# Tuning a minibinder against a uracil-DNA glycosylase

A lone tryptophan sits at the end of an alanine-rich loop in the G/U mismatch-specific uracil-DNA glycosylase from Anaeroplasma, with lysines and an arginine nearby. This surface is the target for a three-helix minibinder of 73 residues. Nothing here is measured in the laboratory: structures and binding effects alike are computational predictions.

Target sequence: MKKQRTKNSIQHPFSPIIYPNSKILILGSFPSVISRENDFYYGNSKNRFWKVLGLIFDKDFISLSNEEKVNALKELHIALYDVVYSCTIDNSSDSSIEDVVYADIPSLIENTEINHIYCNGKKAYALLLKAYPMYKDRTVLLPSTSPANAAWNIDRLFEKWKELKLH

Starting binder: NNKRVKKAAKKLMKLLKKFFKMEKSGNSSKEEINKILDQVEDAEIEFEEEVSGDPKLYNIVLDGLLGFQDKVD

Predicted starting complex, target first:
């Protein structure tokens, strides 16, 4: 109890994009620092999330405002959120994510039509199934759209991510 | 610190170089390709964890990584 180290608790800054008519849910782990600075999901222009979604659904998401993106997801029956609700970053010399509080995914999707969950990357997939192993049979792992996941070019991403269009 | 970030970025770059060599040669099995793709994503996760909370450093390193990708595309 006498530890003087400063730990910064970070809470998920965005509202879930989840509606009663949502049919699929896309989950990341936690918004990147760039996304948090830009105040929206996948707000780093180098992230391929909005581009790959645009290829799948033949829509130019990149030109849309944040509110227009929300409306487009709603019309496509796509829910969007992250697995981690809050975590702690130790600012001493260690940048690891600690003290994870999971989002209450079961309550968020309780009154929806969501039948499949798609995890954007291995970290989201591992965290989701650690917190909610009952979702294993309805969860699909997709390659991370993060720009640092550079072996996955847009064509490779599209070939895996097009599964979203299975209704 | 910067040393841990640079180490993580070097690890990621090394794996990317290995992947692009394997792809260019055409001699690797699908299993070998999938294994290296998985290792790249693990290294990407480690990199993002190391730069957590420092957007300027993240962008500097990321731009270096993307510059390398452009050379091999």
């Amino acid at each position: 109890m006498k530890k003087q180290r400063t730990k910064n608790s970070i809470q998920h800054p965005f509202s879930p994009i989840i509606y009663p008519n949502s049919k699929i849910l896309i989950l990341g782990s936690f918004p990147s620092v760039i996304s948090r600075e830009n105040d929206f999901y996948y707000g780093n222009s180098k992230n391929r999330f909005w581009k790959v979604l645009g290829l799948i659904f033949d829509k130019d998401f990149i030109s849309l405002s944040n509110e227009e993106k929300v409306n487009a997801l709603k019309e496509l029956h796509i829910a969007l959120y992250d697995v981690v609700y809050s975590c702690t970053i130790d600012n001493s010399s260690d940048s690891s994510i600690e003290d994870v509080v999971y989002a209450d995914i079961p309550s968020l999707i309780e009154n929806t039509e969501i039948n499949h969950i798609y995890c954007n990357g291995k970290k989201a997939y591992a965290l989701l199934l650690k917190a909610y192993p009952m979702y294993k049979d309805r969860t699909v792992l997709l390659p991370s759209t993060s720009p640092a996941n550079a072996a996955w070019n847009i064509d490779r991403l599209f070939e895996k991510w097009k599964e979203l269009k299975l209704h | 610190n910067n040393k841990r970030v640079k180490k993580a970025a070097k690890k990621l770059m090394k794996l990317l170089k290995k992947f692009f060599k394997m792809e260019k040669s055409g001699n690797s099995s699908k299993e070998e390709i999938n294994k290296i793709l998985d290792q790249v994503e693990d290294a990407e996760i480690e990199f993002e964890e190391e730069v957590s909370g420092d957007p300027k450093l993240y962008n500097i390193v990321l731009d270096g990584l993307l510059g390398f990708q452009d050379k091999v595309d």

Each mutant is built on the best design so far and compared with it. Mutations are always in the binder, and target residues are marked as such.

## 1. Leu12Met/Asp42Gln/Glu50Tyr

Asp42, on helix 2, forms a salt bridge with target Lys122. Leu12 grazes target Ala148, and Glu50 has no lasting partner.

Predicted binding goes down, so the starting design stays. Tyr50 reaches target Ser95 and Met12 behaves like the leucine, but neutral Gln42 only brushes the lysine. The lost charge pair is a plausible cause.

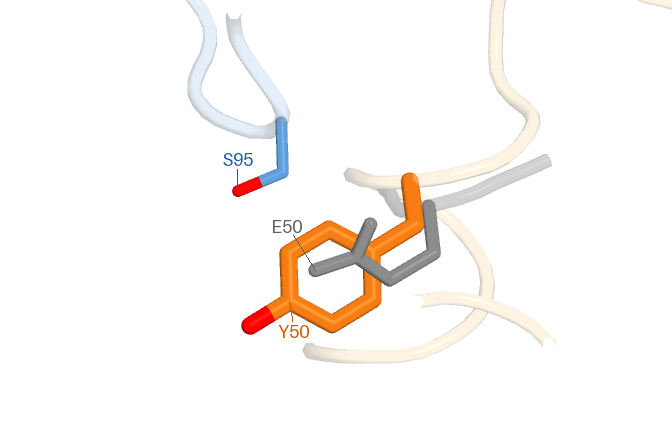
Glu50Tyr beside target Ser95, with the old side chain gray, the new one orange and target residues blue. Dashes in these pictures mark polar contacts in a single prediction; a bond that most other predictions lack is treated as absent in the text.

## 2. Phe19Ala/Phe20Leu/Val51Met

On helix 1, Phe19 rests against target Ala151 and Phe20 skims target Ala150. Val51 makes no regular contact.

According to the prediction, this mutant is worse at holding the target. Ala19 hardly reaches Ala151, and neither Leu20 nor Met51 engages. Removing both rings probably thins the nonpolar cover over the alanine loop.

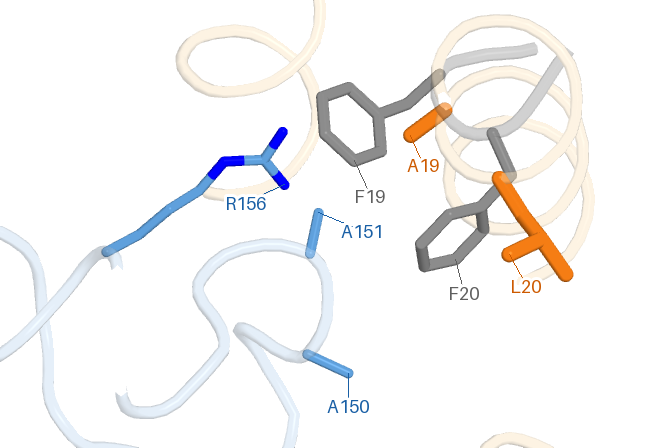
Phe19Ala and Phe20Leu with target Ala150, Ala151 and Arg156.

## 3. Asp38Tyr/Gln69Lys

Asp38 is another salt-bridge partner of target Lys122. Gln69, on helix 3, lies against target Ala150 and hydrogen-bonds to its backbone.

The computed call is weaker binding. Tyr38 finds no partner, and Lys69 only grazes target Ala150 and Asn153. Two polar links disappear, and either loss could matter.

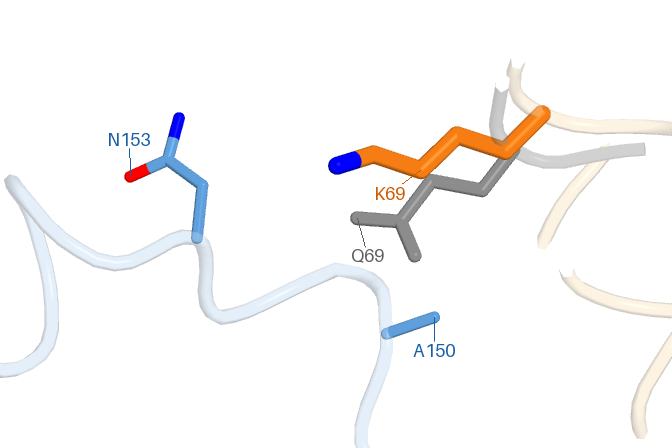
Gln69Lys with target Ala150 and Asn153.

## 4. Leu37Tyr/Glu41Trp/Glu44Ile

All three line helix 2. Leu37 touches target Ala151 and Trp152. Glu41 hydrogen-bonds to the backbone of target Lys122, and Glu44 to target Ser146.

In the prediction, this set falls far below the best design so far. No reliable bound arrangement emerges, so there are no new contacts to read. Extra bulk and lost hydrogen bonds are both possible causes.

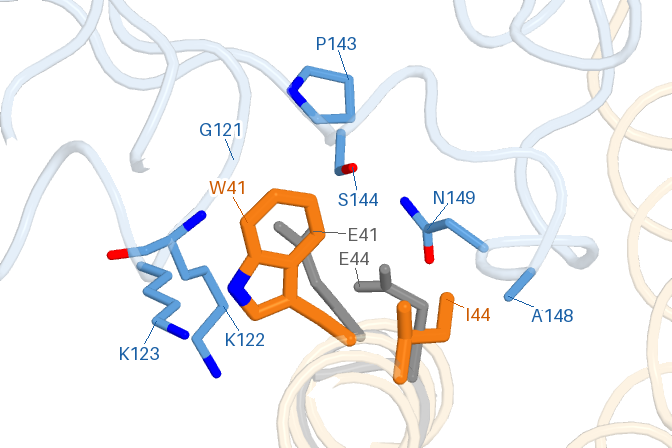
Glu41Trp and Glu44Ile, laid onto the earlier design's pose, near target Lys122, Ser144, Ala148 and Asn149.

## 5. Phe19Trp/Glu41Arg/Glu49His

Phe19 covers target Ala151, Glu41 nestles between target Lys122 and Asn149, and Glu49 pairs with target Lys123.

Expected binding drops sharply, and the binder again cannot be placed with confidence. Removing two acids and adding an arginine beside two lysines likely spoils the charge match.

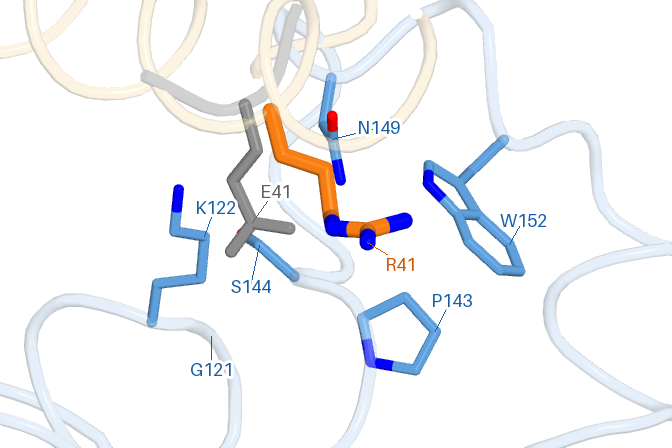
Glu41Arg, laid onto the earlier design's pose, near target Lys122, Ser144 and Asn149.

## 6. Asn1Ser/Leu37Lys/Glu49Asp

Asn1 is a free terminal residue. Leu37 meets target Ala151 and Trp152, while Glu49 bridges to target Lys123.

The mutant is predicted to hold the target better and becomes the best design so far. Asp49 keeps the salt bridge, Ser1 stays free, and binder Leu65 now meets target Ala148. Lys37 still lies against the tryptophan, as a lysine's long hydrocarbon stem can, but brings a positive charge close to target Arg156. The contacts do not clearly explain the gain.

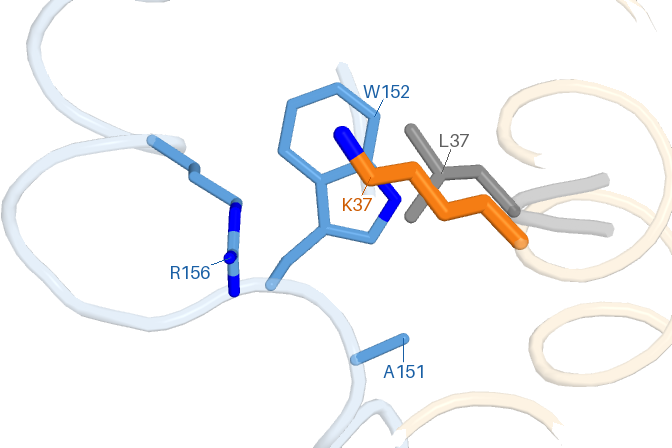
Leu37Lys with target Ala151, Trp152 and Arg156.

## 7. Glu41Ser/Glu48Asp/Glu50Met

Glu41 bonds to the backbone of target Lys122 and touches target Ser144 and Asn149. Glu48 hydrogen-bonds to target Ser146, and Glu50 skims target Ser93.

The predicted verdict is much worse, with no dependable model of the complex. Serine is probably too short to do the glutamate's job at 41. Small, aromatic and basic replacements there have now all accompanied large losses, though never alone.

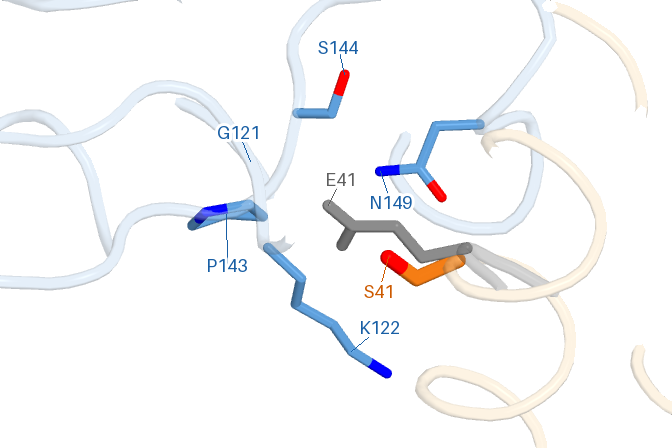
Glu41Ser near target Lys122, Ser144 and Asn149.

## 8. Glu44Ala/Gly64Glu

Glu44 hydrogen-bonds to target Ser146 and lies against target Ala148 and Asn149. Gly64, in helix 3, contacts nothing on the target.

This pair outperforms the best design so far in predicted binding and is carried forward. Ala44 retains only the Ala148 contact, and Glu64 has no partner. However, binder Glu48 now also leans on Ala148, and binder Asp49 and Glu50 gain backbone hydrogen bonds to target Ser95. A small residue at 44 may let the helix settle closer, while replacing glycine may steady helix 3.

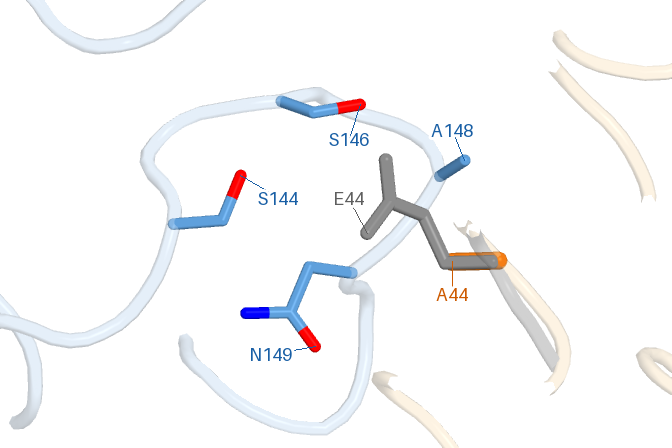
Glu44Ala with target Ser144, Ser146, Ala148 and Asn149.

## 9. Glu50Arg/Leu65Met/Gln69Met

Glu50 has a backbone hydrogen bond to target Ser95 but sits near the like charge of target Asp94. Leu65 grazes target Ala148, and Gln69 bonds to the backbone of target Ala150.

Predicted binding stays put, and the mutations are not kept. The methionines settle against the two alanines, while Arg50 only brushes Asp94. The hydrogen bonds from binder positions 49, 50 and 69 vanish, so added packing may roughly offset lost polar contacts.

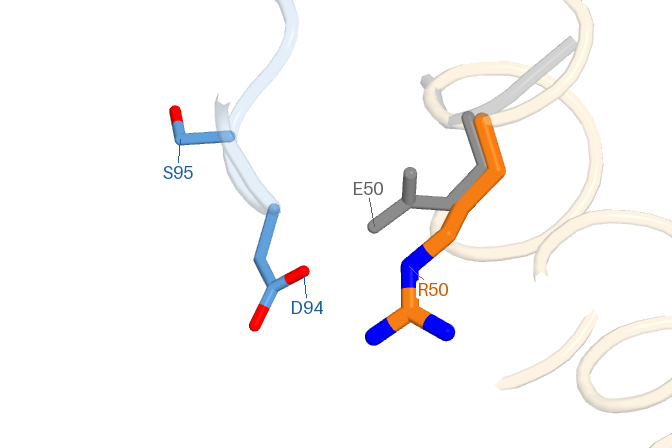
Glu50Arg with target Asp94 and Ser95.

## 10. Leu16Arg/Ala44Met/Glu50Tyr

Leu16 spans target Ala150 and Ala151, Ala44 faces target Ala148, and Glu50 bonds through its backbone to target Ser95.

The model makes this binder far worse at holding the target. Met44 touches more, adding target Ser144 and Asn149, but Arg16 loses Ala151 and the Ser95 hydrogen bonds go. A charge on the nonpolar patch or crowding at 44 could be responsible. More contact need not mean a better fit.

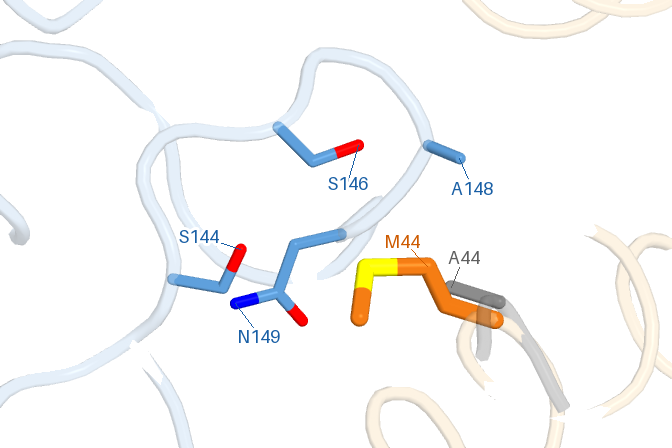
Ala44Met with target Ser144, Ser146, Ala148 and Asn149.

## 11. Val51Ala/Pro55Ala/Asn59Ser

Val51 has a backbone hydrogen bond to target Ser95. Pro55, early in helix 3, rests on target Val33 and Glu37, and Asn59 skims target Ile34 and Lys46.

The call is better predicted binding, making this the best design so far. Ala55 keeps the proline's partners, Ala51 and Ser59 graze target Val33 and Ile34 respectively, and binder Phe47 gains contact with target Ala148. Binder positions 49 and 51 lose their Ser95 bonds. Smaller side chains may ease the fit against this target helix, though no single mutation can be credited.

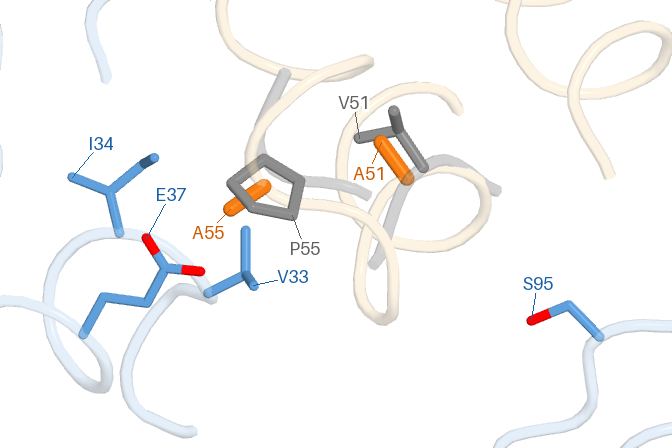
Pro55Ala and Val51Ala with target Val33, Ile34, Glu37 and Ser95.

## 12. Leu12His/Ala55Val/Leu66Ala

Leu12 lightly touches target Ala148, Ala55 sits on target Val33 and Glu37, and Leu66 brushes target Lys46 and Pro147.

Computed binding ranks well below that of the best design so far. His12 adds a hydrogen bond to the Ala148 backbone and Val55 keeps its partners, while Ala66 and binder Phe47 lose touch. These modest shifts hardly explain so large a drop, although disturbed packing between the binder's helices might.

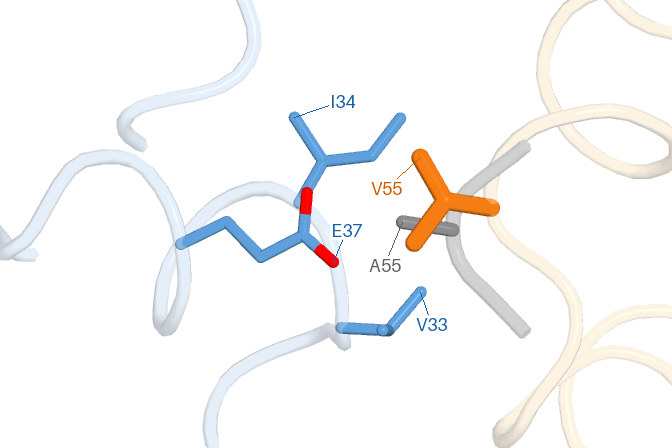
Ala55Val with target Val33, Ile34 and Glu37.

## 13. Glu23Tyr/Lys37Arg/Asp38Tyr

Glu23 forms a salt bridge with target Arg156, and Asp38 with target Lys122. Lys37 lies along target Trp152.

Predicted binding falls steeply. Neither tyrosine engages, Arg37 trades the tryptophan for target Ala151, and binder Glu41 loses its backbone bond. With Glu23 gone, the like charges of Arg37 and target Arg156 probably go unbalanced.

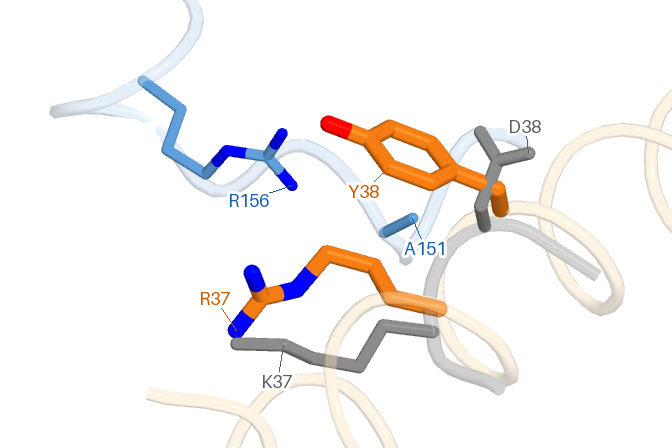
Lys37Arg and Asp38Tyr with target Ala151 and Arg156, the old binder laid onto the new pose.

## 14. Lys37Arg/Val40Met/Glu48Leu

Lys37 touches target Trp152, and Val40 target Ala151. Glu48 hydrogen-bonds to target Ser146 and leans on target Ala148.

According to the prediction, the binder's grip is much poorer. Arg37 and Met40 spread over more of the target, but Arg37 presses against target Arg156 and Leu48 cannot bond to the serine. Binder Leu16, Phe47 and Ala55 each lose a contact, suggesting that the added bulk shifts the binder.

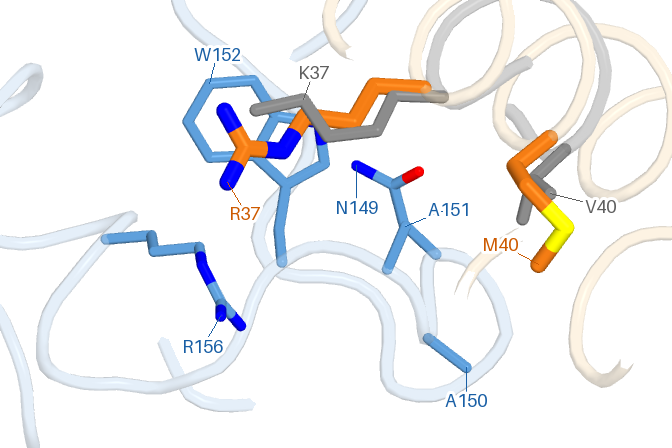
Lys37Arg and Val40Met with target Ala150, Ala151, Trp152 and Arg156.

## 15. Phe20Tyr/Lys21Arg/Glu48Asp

Phe20 skims target Ala150, Lys21 has no partner, and Glu48 bonds to target Ser146.

The computed call is no real difference, so the best design so far stays. Tyr20 and Arg21 behave like their predecessors, and Asp48 preserves the hydrogen bond. The shorter acid appears tolerated, which points away from it as the cause of the drop in mutant 7.

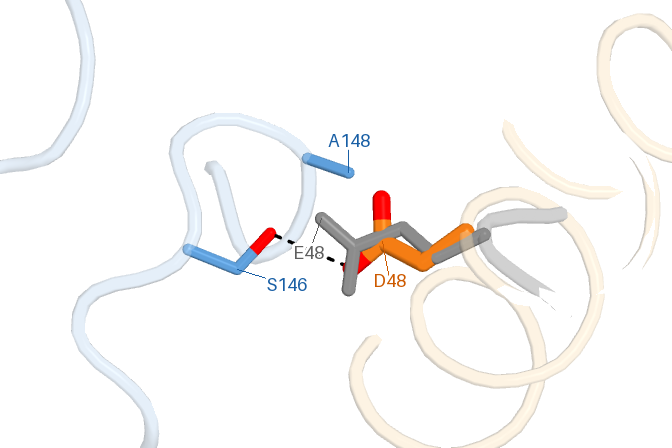
Glu48Asp with target Ser146 and Ala148.

## 16. Leu12Phe/Leu16Tyr

Leu12 just reaches target Ala148, and Leu16 covers target Ala150 and Ala151.

The pair is predicted to underperform the best design so far. Phe12 fits against Ala148 and Ala150, but Tyr16 loses Ala151. On helix 2, Asp38 and Glu41 lose their polar links to target Lys122. The larger rings may tilt the binder away from that lysine.

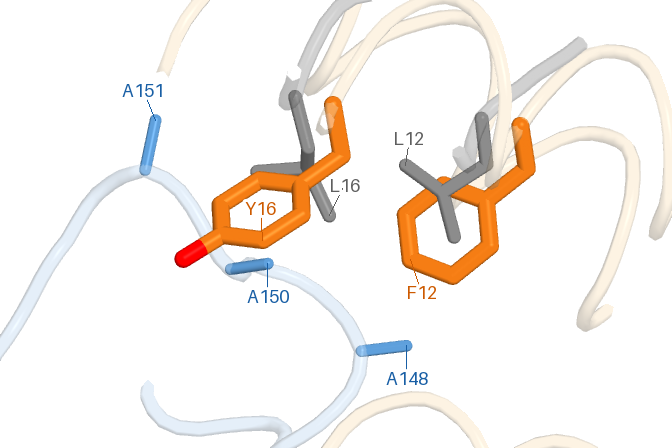
Leu16Tyr and Leu12Phe with target Ala148, Ala150 and Ala151.

## 17. Glu23Phe/Glu48Leu

Glu23 pairs with target Arg156, and Glu48 bonds to target Ser146.

Expected binding goes down a long way, and no trustworthy complex is predicted. Neither nonpolar side chain can replace those polar links, which likely explains the loss, though their shares cannot be separated.

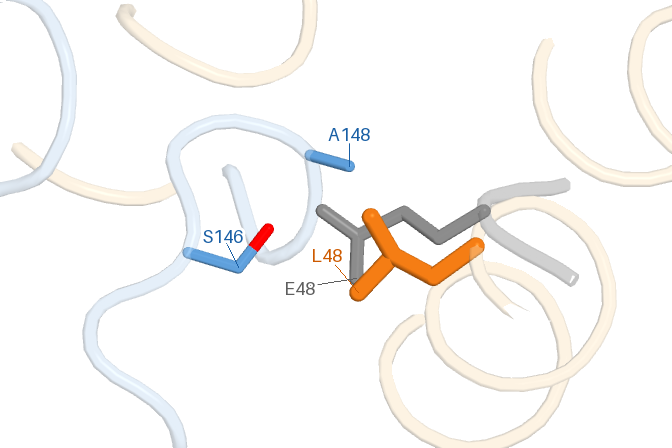
Glu48Leu, laid onto the earlier design's pose, with target Ser146 and Ala148.

## 18. Glu23Asp/Glu41Arg/Ala44Arg

Glu23 bridges to target Arg156, Glu41 bonds to the backbone of target Lys122, and Ala44 faces target Ala148.

The prediction has this mutant holding the target far less well, with its placement uncertain. Two arginines near the target's lysines probably bring both crowding and repulsion, masking any effect of the shorter acid at 23.

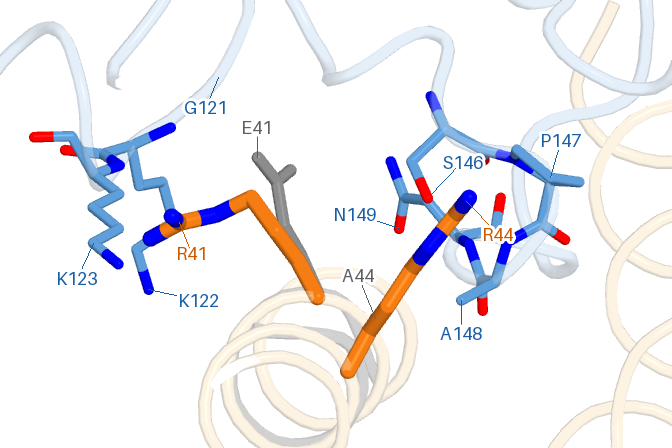
Glu41Arg and Ala44Arg, laid onto the earlier design's pose, near target Lys122, Lys123, Ala148 and Asn149.

## The final design

The overall best is mutant 11, which carries Asn1Ser/Leu37Lys/Glu44Ala/Glu49Asp/Val51Ala/Pro55Ala/Asn59Ser/Gly64Glu. It is predicted to bind far better than the starting design, with a confidently modelled interface.

Final binder: SNKRVKKAAKKLMKLLKKFFKMEKSGNSSKEEINKIKDQVEDAAIEFEDEASGDAKLYSIVLDELLGFQDKVD

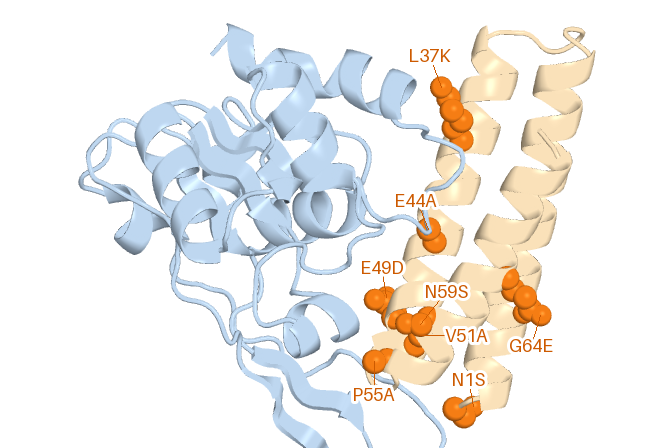
The final complex, with the target pale blue, the binder pale orange and side chains that differ from the start as orange spheres.

## What this target wants

The predictions favor acids facing the target's basic residues: binder Glu23 for Arg156, Asp38 and Asp42 for Lys122, Asp49 for Lys123 and Asp63 for Lys46. Binder Glu41, bonded to the target backbone, looks especially worth keeping, as every mutant that replaces it fares far worse. At 48, either acid can bond to target Ser146.

Over the target's alanine loop, they favor the nonpolar cover of binder Leu16, Phe19, Val40, Phe47 and Leu62, with Lys37 beside target Trp152. Small side chains are favored at binder position 44 and at 51, 55 and 59.

They disfavor bulk at 16, 40 and 44, arginine at 37 or 41, and aromatic or aliphatic replacements for the acids at 23, 38 and 48. Because every mutant combines mutations, these preferences are inferences, but the pattern is that matched charges and a close fit count for more than extra contact.